The starting design was a 93-residue helical minibinder that lay against the RutC family protein HI_1627 from Haemophilus influenzae, mainly through its first two helices. All structures and binding effects described here come from computation, not experiment.

Target: MTIQRILPSARLSEVSIHNNLAYFAGQVPELTIEQNAYEQTKEVLGLIDKLLAKIGSNKSNILTAQIFLADMKDYAQLNQAWDEWVDHVSPPSRATVEAKLADPHWKVEIVIIATC

Starting design: GPKEEFERAYKEYLKQRRNLAKEILKDLDPVDALRLIRALRLYYGGNPDYKKEAEDLMKKISPKGRKAVKNMAKAYIAYLKAKKAYEEALAAQ

The predicted pose of the binder on its target:
Amino acid sequence: MTIQRILPSARLSEVSIHNNLAYFAGQVPELTIEQNAYEQTKEVLGLIDKLLAKIGSNKSNILTAQIFLADMKDYAQLNQAWDEWVDHVSPPSRATVEAKLADPHWKVEIVIIATC
Amino acid sequence: GPKEEFERAYKEYLKQRRNLAKEILKDLDPVDALRLIRALRLYYGGNPDYKKEAEDLMKKISPKGRKAVKNMAKAYIAYLKAKKAYEEALAAQ
Repeated sequence: MTIQRILPSARLSEVSIHNNLAYFAGQVPELTIEQNAYEQTKEVLGLIDKLLAKIGSNKSNILTAQIFLADMKDYAQLNQAWDEWVDHVSPPSRATVEAKLADPHWKVEIVIIATC
Repeated sequence: GPKEEFERAYKEYLKQRRNLAKEILKDLDPVDALRLIRALRLYYGGNPDYKKEAEDLMKKISPKGRKAVKNMAKAYIAYLKAKKAYEEALAAQ
């Protein structure tokens, strides 16, 4: 019944786990901030893969993905990276919306919930 | 002026951030590299609570990586100063 915190910091935990459900902090690019939405999405999805591995899960166990784009013009680039990455046998539910993100260099932010 | 200095400092910060990322990825996976860069920005941006996280992650990187941390920190501090000066100049208009 306790909440497990994965990689906690002063402001947030990267993942919170309760009852075999893993709630992820919004993942944003840090290393590709000068690059286009395709490269930024690849970084974000790679971070998600690494965090899933840390909790003994994988992309096939993702339930839902909420995607935020700074600019909807980047939808095709987002989908290019997504379609290259997603488990086509077990894809998550997904919603994509436009939102002003906390850093003007971030083109994408992804929040997932997964089983673990 | 303040705008030109802000733009110059930002460009230098991005250069040093690229160099830092390159060096620390030799020793850290992408999650830890992101956490280190974020902790450094928050710590040098005025949040002392990120000092320990930054120090712990720095123990995992090479001396060359730690030098890149110093270079990025210097550039970030200069950028924050230049950004503040520019914002104050805009507010005075």

On binder helix 1, Tyr10 hydrogen-bonded to target His105, while Arg17 and Arg18 formed salt bridges with target Glu30 and Glu34, respectively. Helix 2 set Val31 and Leu34 against the target helix bearing Leu47, and paired Arg38 and Arg41 with target Glu14 and Glu30. From helix 3, Tyr50 reached the target loop spanning Ser9 to Arg11. Each trial made replacements in the working design, the best binder up to that point.

The first trial, Val31Ile with Ile37Val, left predicted affinity about the same. Ile31 still met target Lys50 and Leu51 but gave up Leu47 and Lys54, and the shorter Val37 only grazed target Glu30. New polar contacts, including a salt bridge from binder Arg41 to target Asp103, may have compensated. Neither replacement was kept.

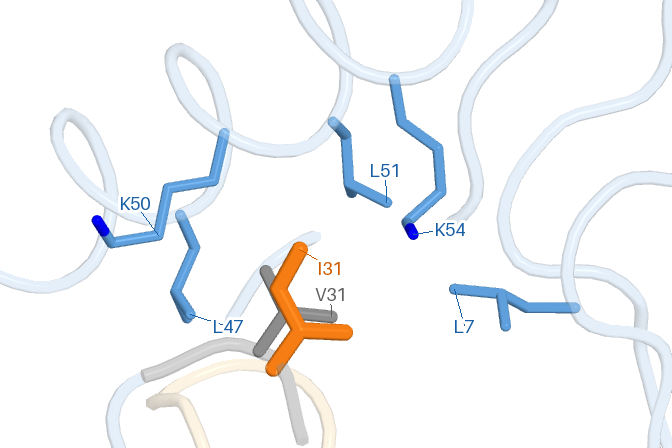
Val31Ile, with the old side chain gray, the new one orange, and target Leu7, Leu47, Lys50, Leu51 and Lys54 blue. Throughout, dashed lines are the polar contacts of just the one model drawn; the text goes by what most predictions agree on, which may be fewer bonds.

Arg18Leu, on helix 1, made little difference to the prediction and was set aside. The salt bridge to target Glu34 gave way to packing against target Leu31, Ile33 and Glu34, suggesting that nonpolar contact could stand in for this charge pair.

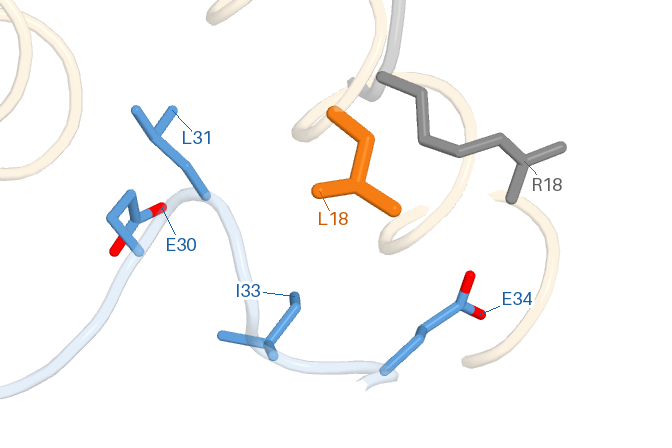
Arg18Leu beside target Glu30, Leu31, Ile33 and Glu34.

Leu14Ser with Asp49Leu was also neutral in the calculation. Binder position 14 traded contact with target Glu34 for a hydrogen bond to His105, and Leu49 settled on target Ala10, which the aspartate had only brushed. Binder Arg17 gained a salt bridge to target Asp103 as Arg41 lost its own to target Glu30. The working design stayed as it was.

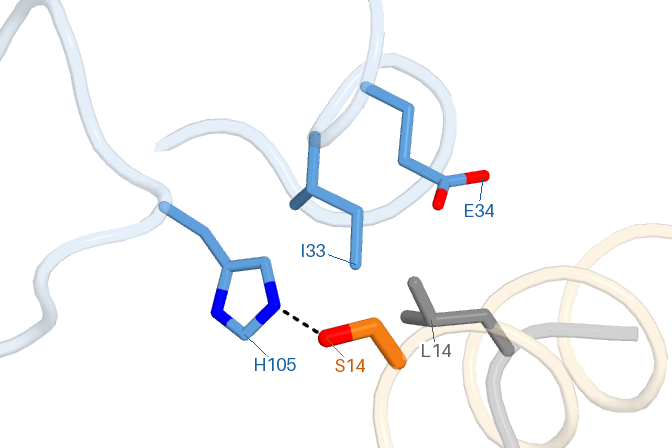
Leu14Ser with target Ile33, Glu34 and His105.

Arg18Gln with Arg38Asn was strongly disfavored by the calculation and was dropped. The arginines had paired with target Glu34 and Glu14; with neutral amides in their place, the binder could not be positioned reliably. Losing both charges may have been too much, but neither replacement was tested alone.

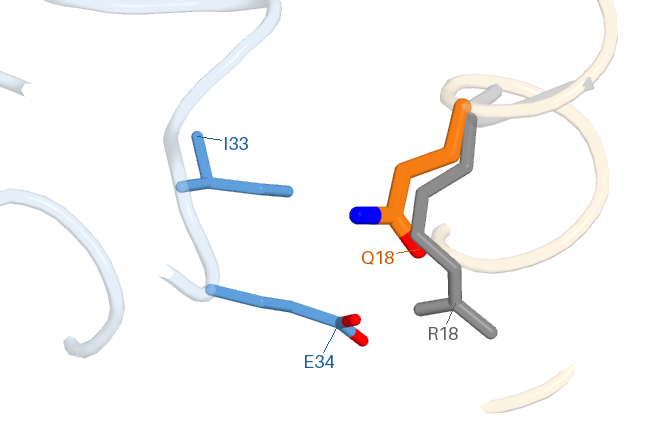
Arg18Gln near target Ile33 and Glu34, with the earlier binder overlaid on the variant.

Ile37Val on its own left predicted affinity essentially unchanged and was not adopted. Valine rested against target Glu30 as isoleucine had, so the extra methyl group seemed dispensable.

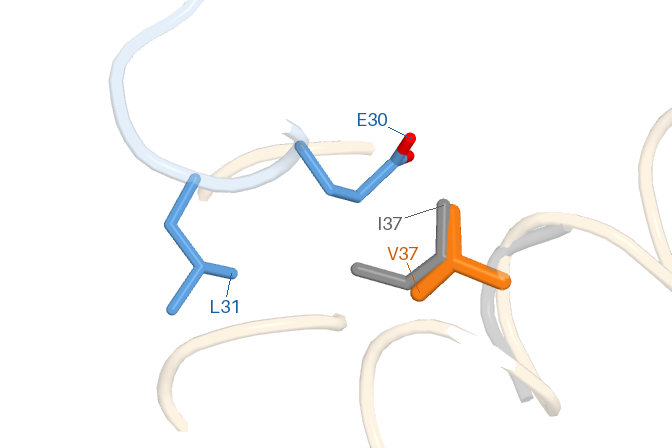
Ile37Val next to target Glu30 and Leu31.

With Arg35Tyr, on helix 2, predicted affinity fell sharply. Arginine had lain against target Leu7, whereas the variant yielded no dependable model of the complex. A rigid ring may fit poorly where a long, flexible side chain had reached the target loop. Arg35 stayed.

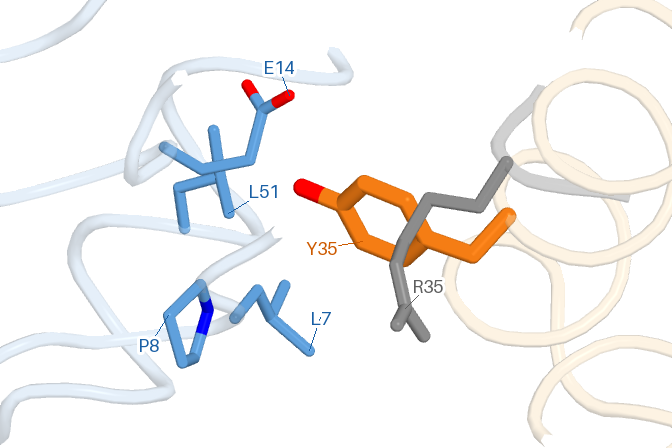
Arg35Tyr among target Leu7, Pro8, Glu14 and Leu51.

Glu53Tyr, on helix 3, gave a far poorer predicted binder and was discarded. The glutamate had only skimmed target Ser9, and the variant's placement was uncertain, so the contacts did not explain the loss.

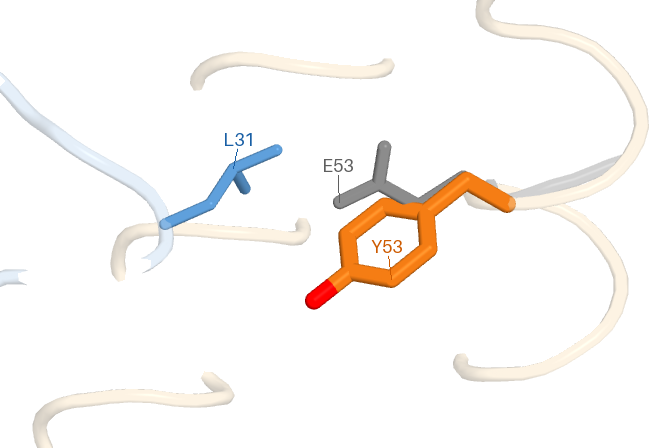
Glu53Tyr and target Leu31, with the earlier binder superimposed on the variant.

Leu34Ala with Ile37Val was strongly favored by the calculation, and both entered the working design. The smaller side chains preserved the old contacts, Ala34 with target Glu30 and Leu47, and Val37 with target Glu30. Binder Ala33 now met target Leu31, and binder Arg41 paired with target Asp103. Since Ile37Val alone had been neutral, the gain pointed to Leu34Ala, possibly in concert with the valine. Less bulk may have let helix 2 seat more comfortably.

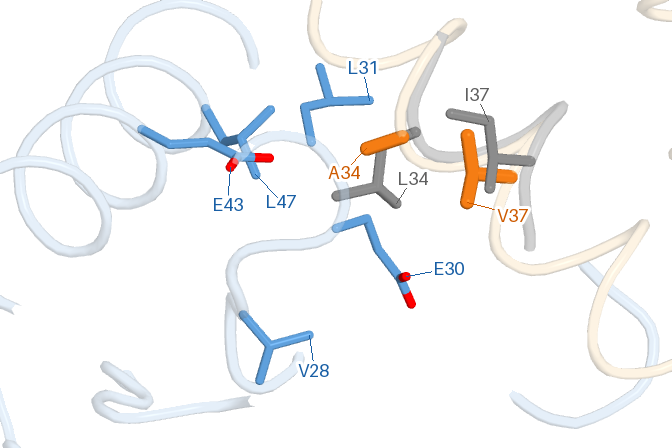
Leu34Ala and Ile37Val facing target Val28, Glu30, Leu31, Glu43 and Leu47.

Arg35Lys was expected to hurt binding considerably and was rejected. Lysine kept the charge but scarcely reached target Leu7. Binder Asp29 also lost its salt bridge to target Lys54, and binder Val31 came away from target Leu51 and Lys54. Taken with the tyrosine result, this suggested a need for arginine's particular reach and its flat, hydrogen-bonding tip.

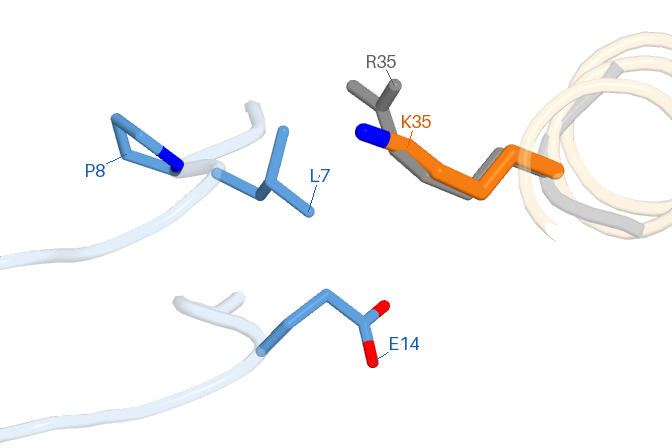
Arg35Lys beside target Leu7, Pro8 and Glu14.

For Arg18Lys with Glu53Thr, predicted affinity was lower, and neither was retained. Lys18 touched target Glu34 without the former salt bridge, while Thr53, like the glutamate, hardly met the target. Binder Arg38 also lost its pairing with target Glu14. The cost could not be assigned to either replacement.

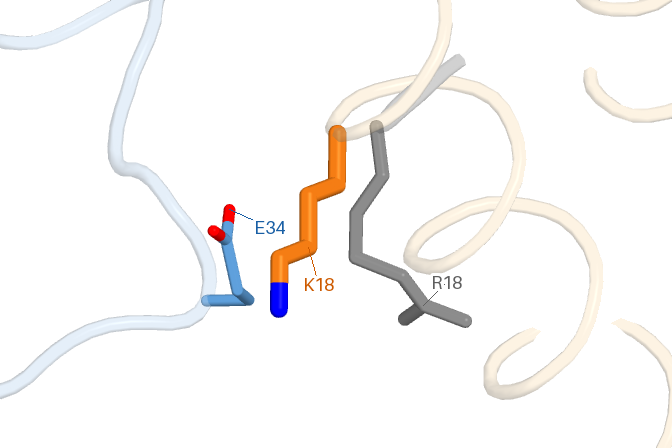
Arg18Lys opposite target Glu34.

With Arg18Ala, predicted affinity rose slightly, and the alanine was carried forward. It still touched target Glu34, though the salt bridge was gone, as was binder Tyr10's hydrogen bond to target His105. Binder Leu14 and Ala21 gained contact with target Ile33 and Leu31, but they had done so in the previous trial too, so that packing was at most a partial explanation.

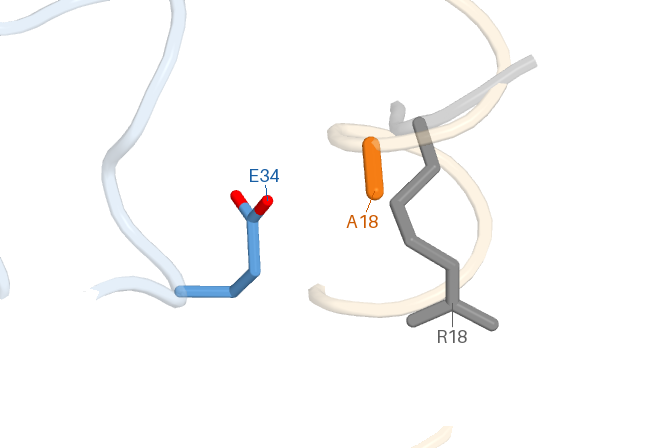
Arg18Ala with target Glu34.

Arg17Asn produced a better predicted binder, which became the working design. Asparagine surrendered the salt bridge to target Glu30 but kept the hydrogen bond to its backbone and the contact with target Ile33. Binder Tyr10 now bonded to the backbone of target His105, and binder Tyr13 leaned on that histidine. A compact amide apparently supplied what this site needed, perhaps letting helix 1 fit better.

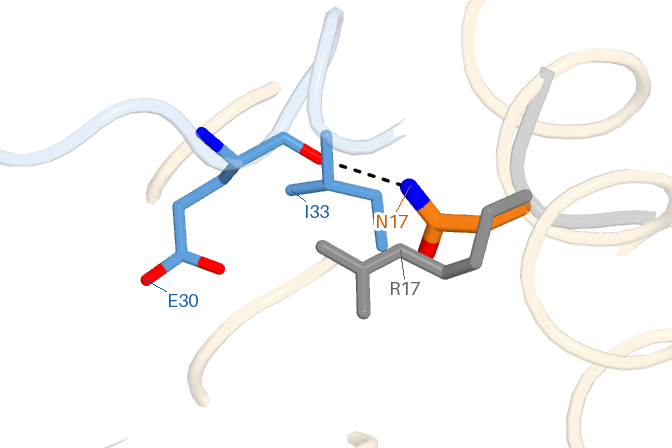
Arg17Asn alongside target Glu30 and Ile33.

Tyr10Glu with Pro30Leu was expected to help, and both were kept. Glu10 hydrogen-bonded to target His105, where tyrosine had bonded to the backbone. At the start of helix 2, Leu30 covered target Gly46 and Leu47, whereas proline had touched target Lys50. A carboxylate suits histidine, and leucine can fill the space over a glycine, so either could have contributed.

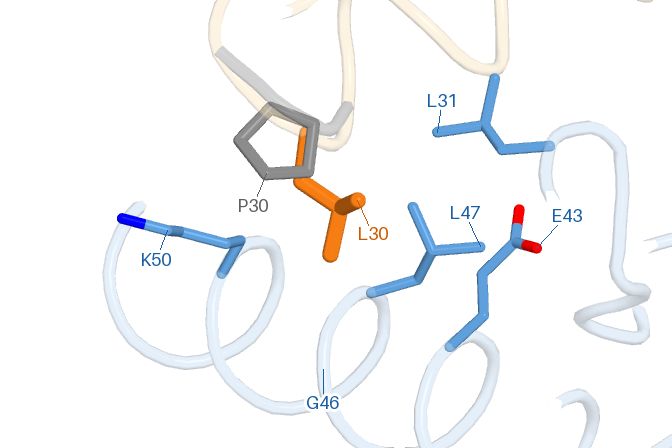
Pro30Leu near target Leu31, Glu43, Gly46, Leu47 and Lys50.

After Ala33Phe with Tyr50Met, predicted affinity fell steeply, and the pair was dropped. Phe33 added target Glu30 to alanine's contact with Leu31. Met50 merely brushed target Ser9, losing tyrosine's packing along that loop and its hydrogen bond to the target Arg11 backbone. The lost anchor was a plausible cause, though crowding by phenylalanine could not be excluded.

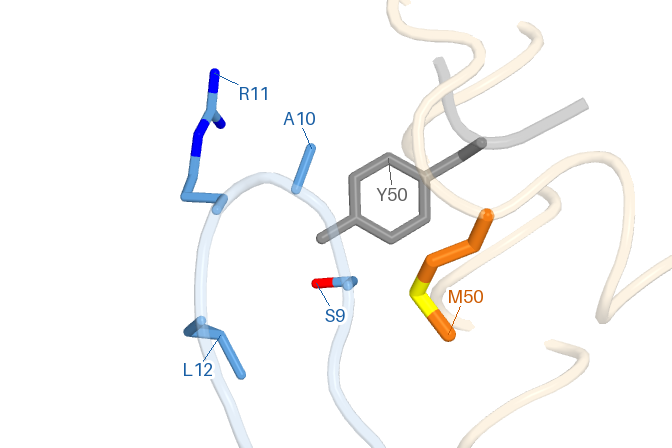
Tyr50Met by target Ser9, Ala10, Arg11 and Leu12.

Ala18Lys with Leu42Gln was neither favored nor disfavored by the calculation and was not kept. Lysine touched target Glu34 as alanine had. Gln42 hydrogen-bonded to target Arg11, which leucine had hardly reached, but binder Tyr50 lost its packing on that residue, perhaps canceling any benefit.

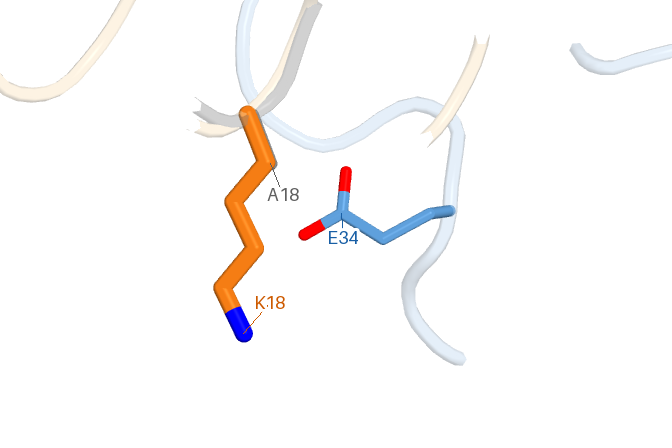
Ala18Lys next to target Glu34.

With Arg38His, predicted affinity held about level, so arginine remained. Histidine exchanged the salt bridge to target Glu14 for a hydrogen bond to target Glu30, while binder Asp29 and Arg41 paired with target Lys54 and Asp103. The Glu14 bridge therefore looked replaceable by other polar contacts.

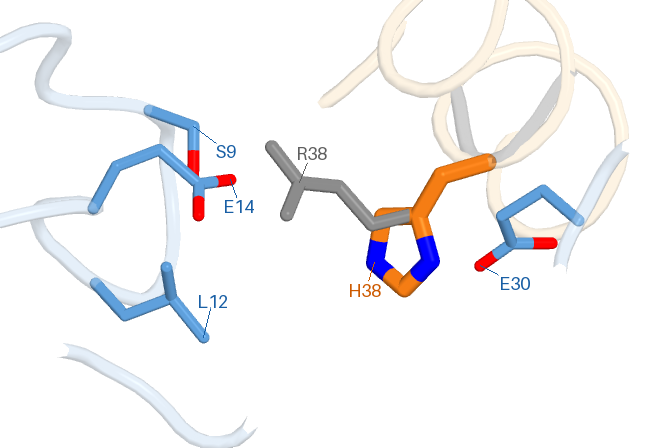
Arg38His amid target Ser9, Leu12, Glu14 and Glu30.

The best design overall carried Tyr10Glu, Arg17Asn, Arg18Ala, Pro30Leu, Leu34Ala and Ile37Val. Its predicted affinity was far higher than the start's, and its interface was modelled with confidence.

Final design: GPKEEFERAEKEYLKQNANLAKEILKDLDLVDAARLVRALRLYYGGNPDYKKEAEDLMKKISPKGRKAVKNMAKAYIAYLKAKKAYEEALAAQ

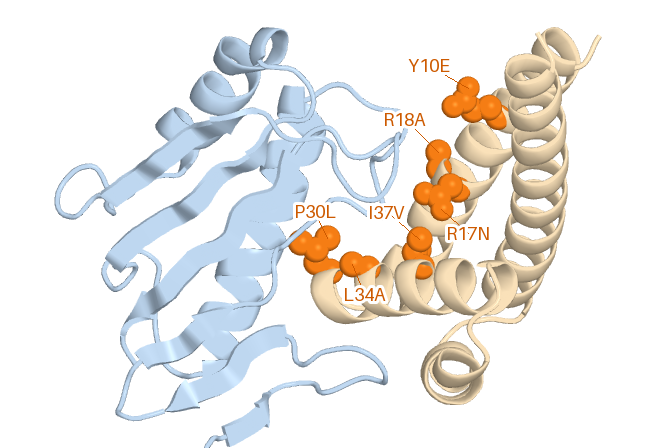
The final complex, with the target pale blue, the binder pale orange, and side chains that differ from the start as orange spheres.

Against this target, the predictions favored a binder with small side chains facing target Glu30 and Leu31, above all alanine at binder position 34, accompanied by valine at 37. On helix 1 they preferred a compact hydrogen-bonding residue at 17 and, slightly, alanine at 18. Glutamate at 10 and leucine at 30 were favored as a pair, engaging target His105 and the surface around target Gly46. Binder Arg35 and Tyr50 held the target loop from Leu7 to Arg11 through packing and backbone hydrogen bonds, while Arg41 and either arginine or histidine at 38 met the target's glutamates.

The calculations argued against lysine or tyrosine at binder position 35, tyrosine at 53, and the pairs Arg18Gln with Arg38Asn, Arg18Lys with Glu53Thr, and Ala33Phe with Tyr50Met. Despite the site's many acidic residues, fit appeared to matter more to predicted binding than giving each one a salt bridge.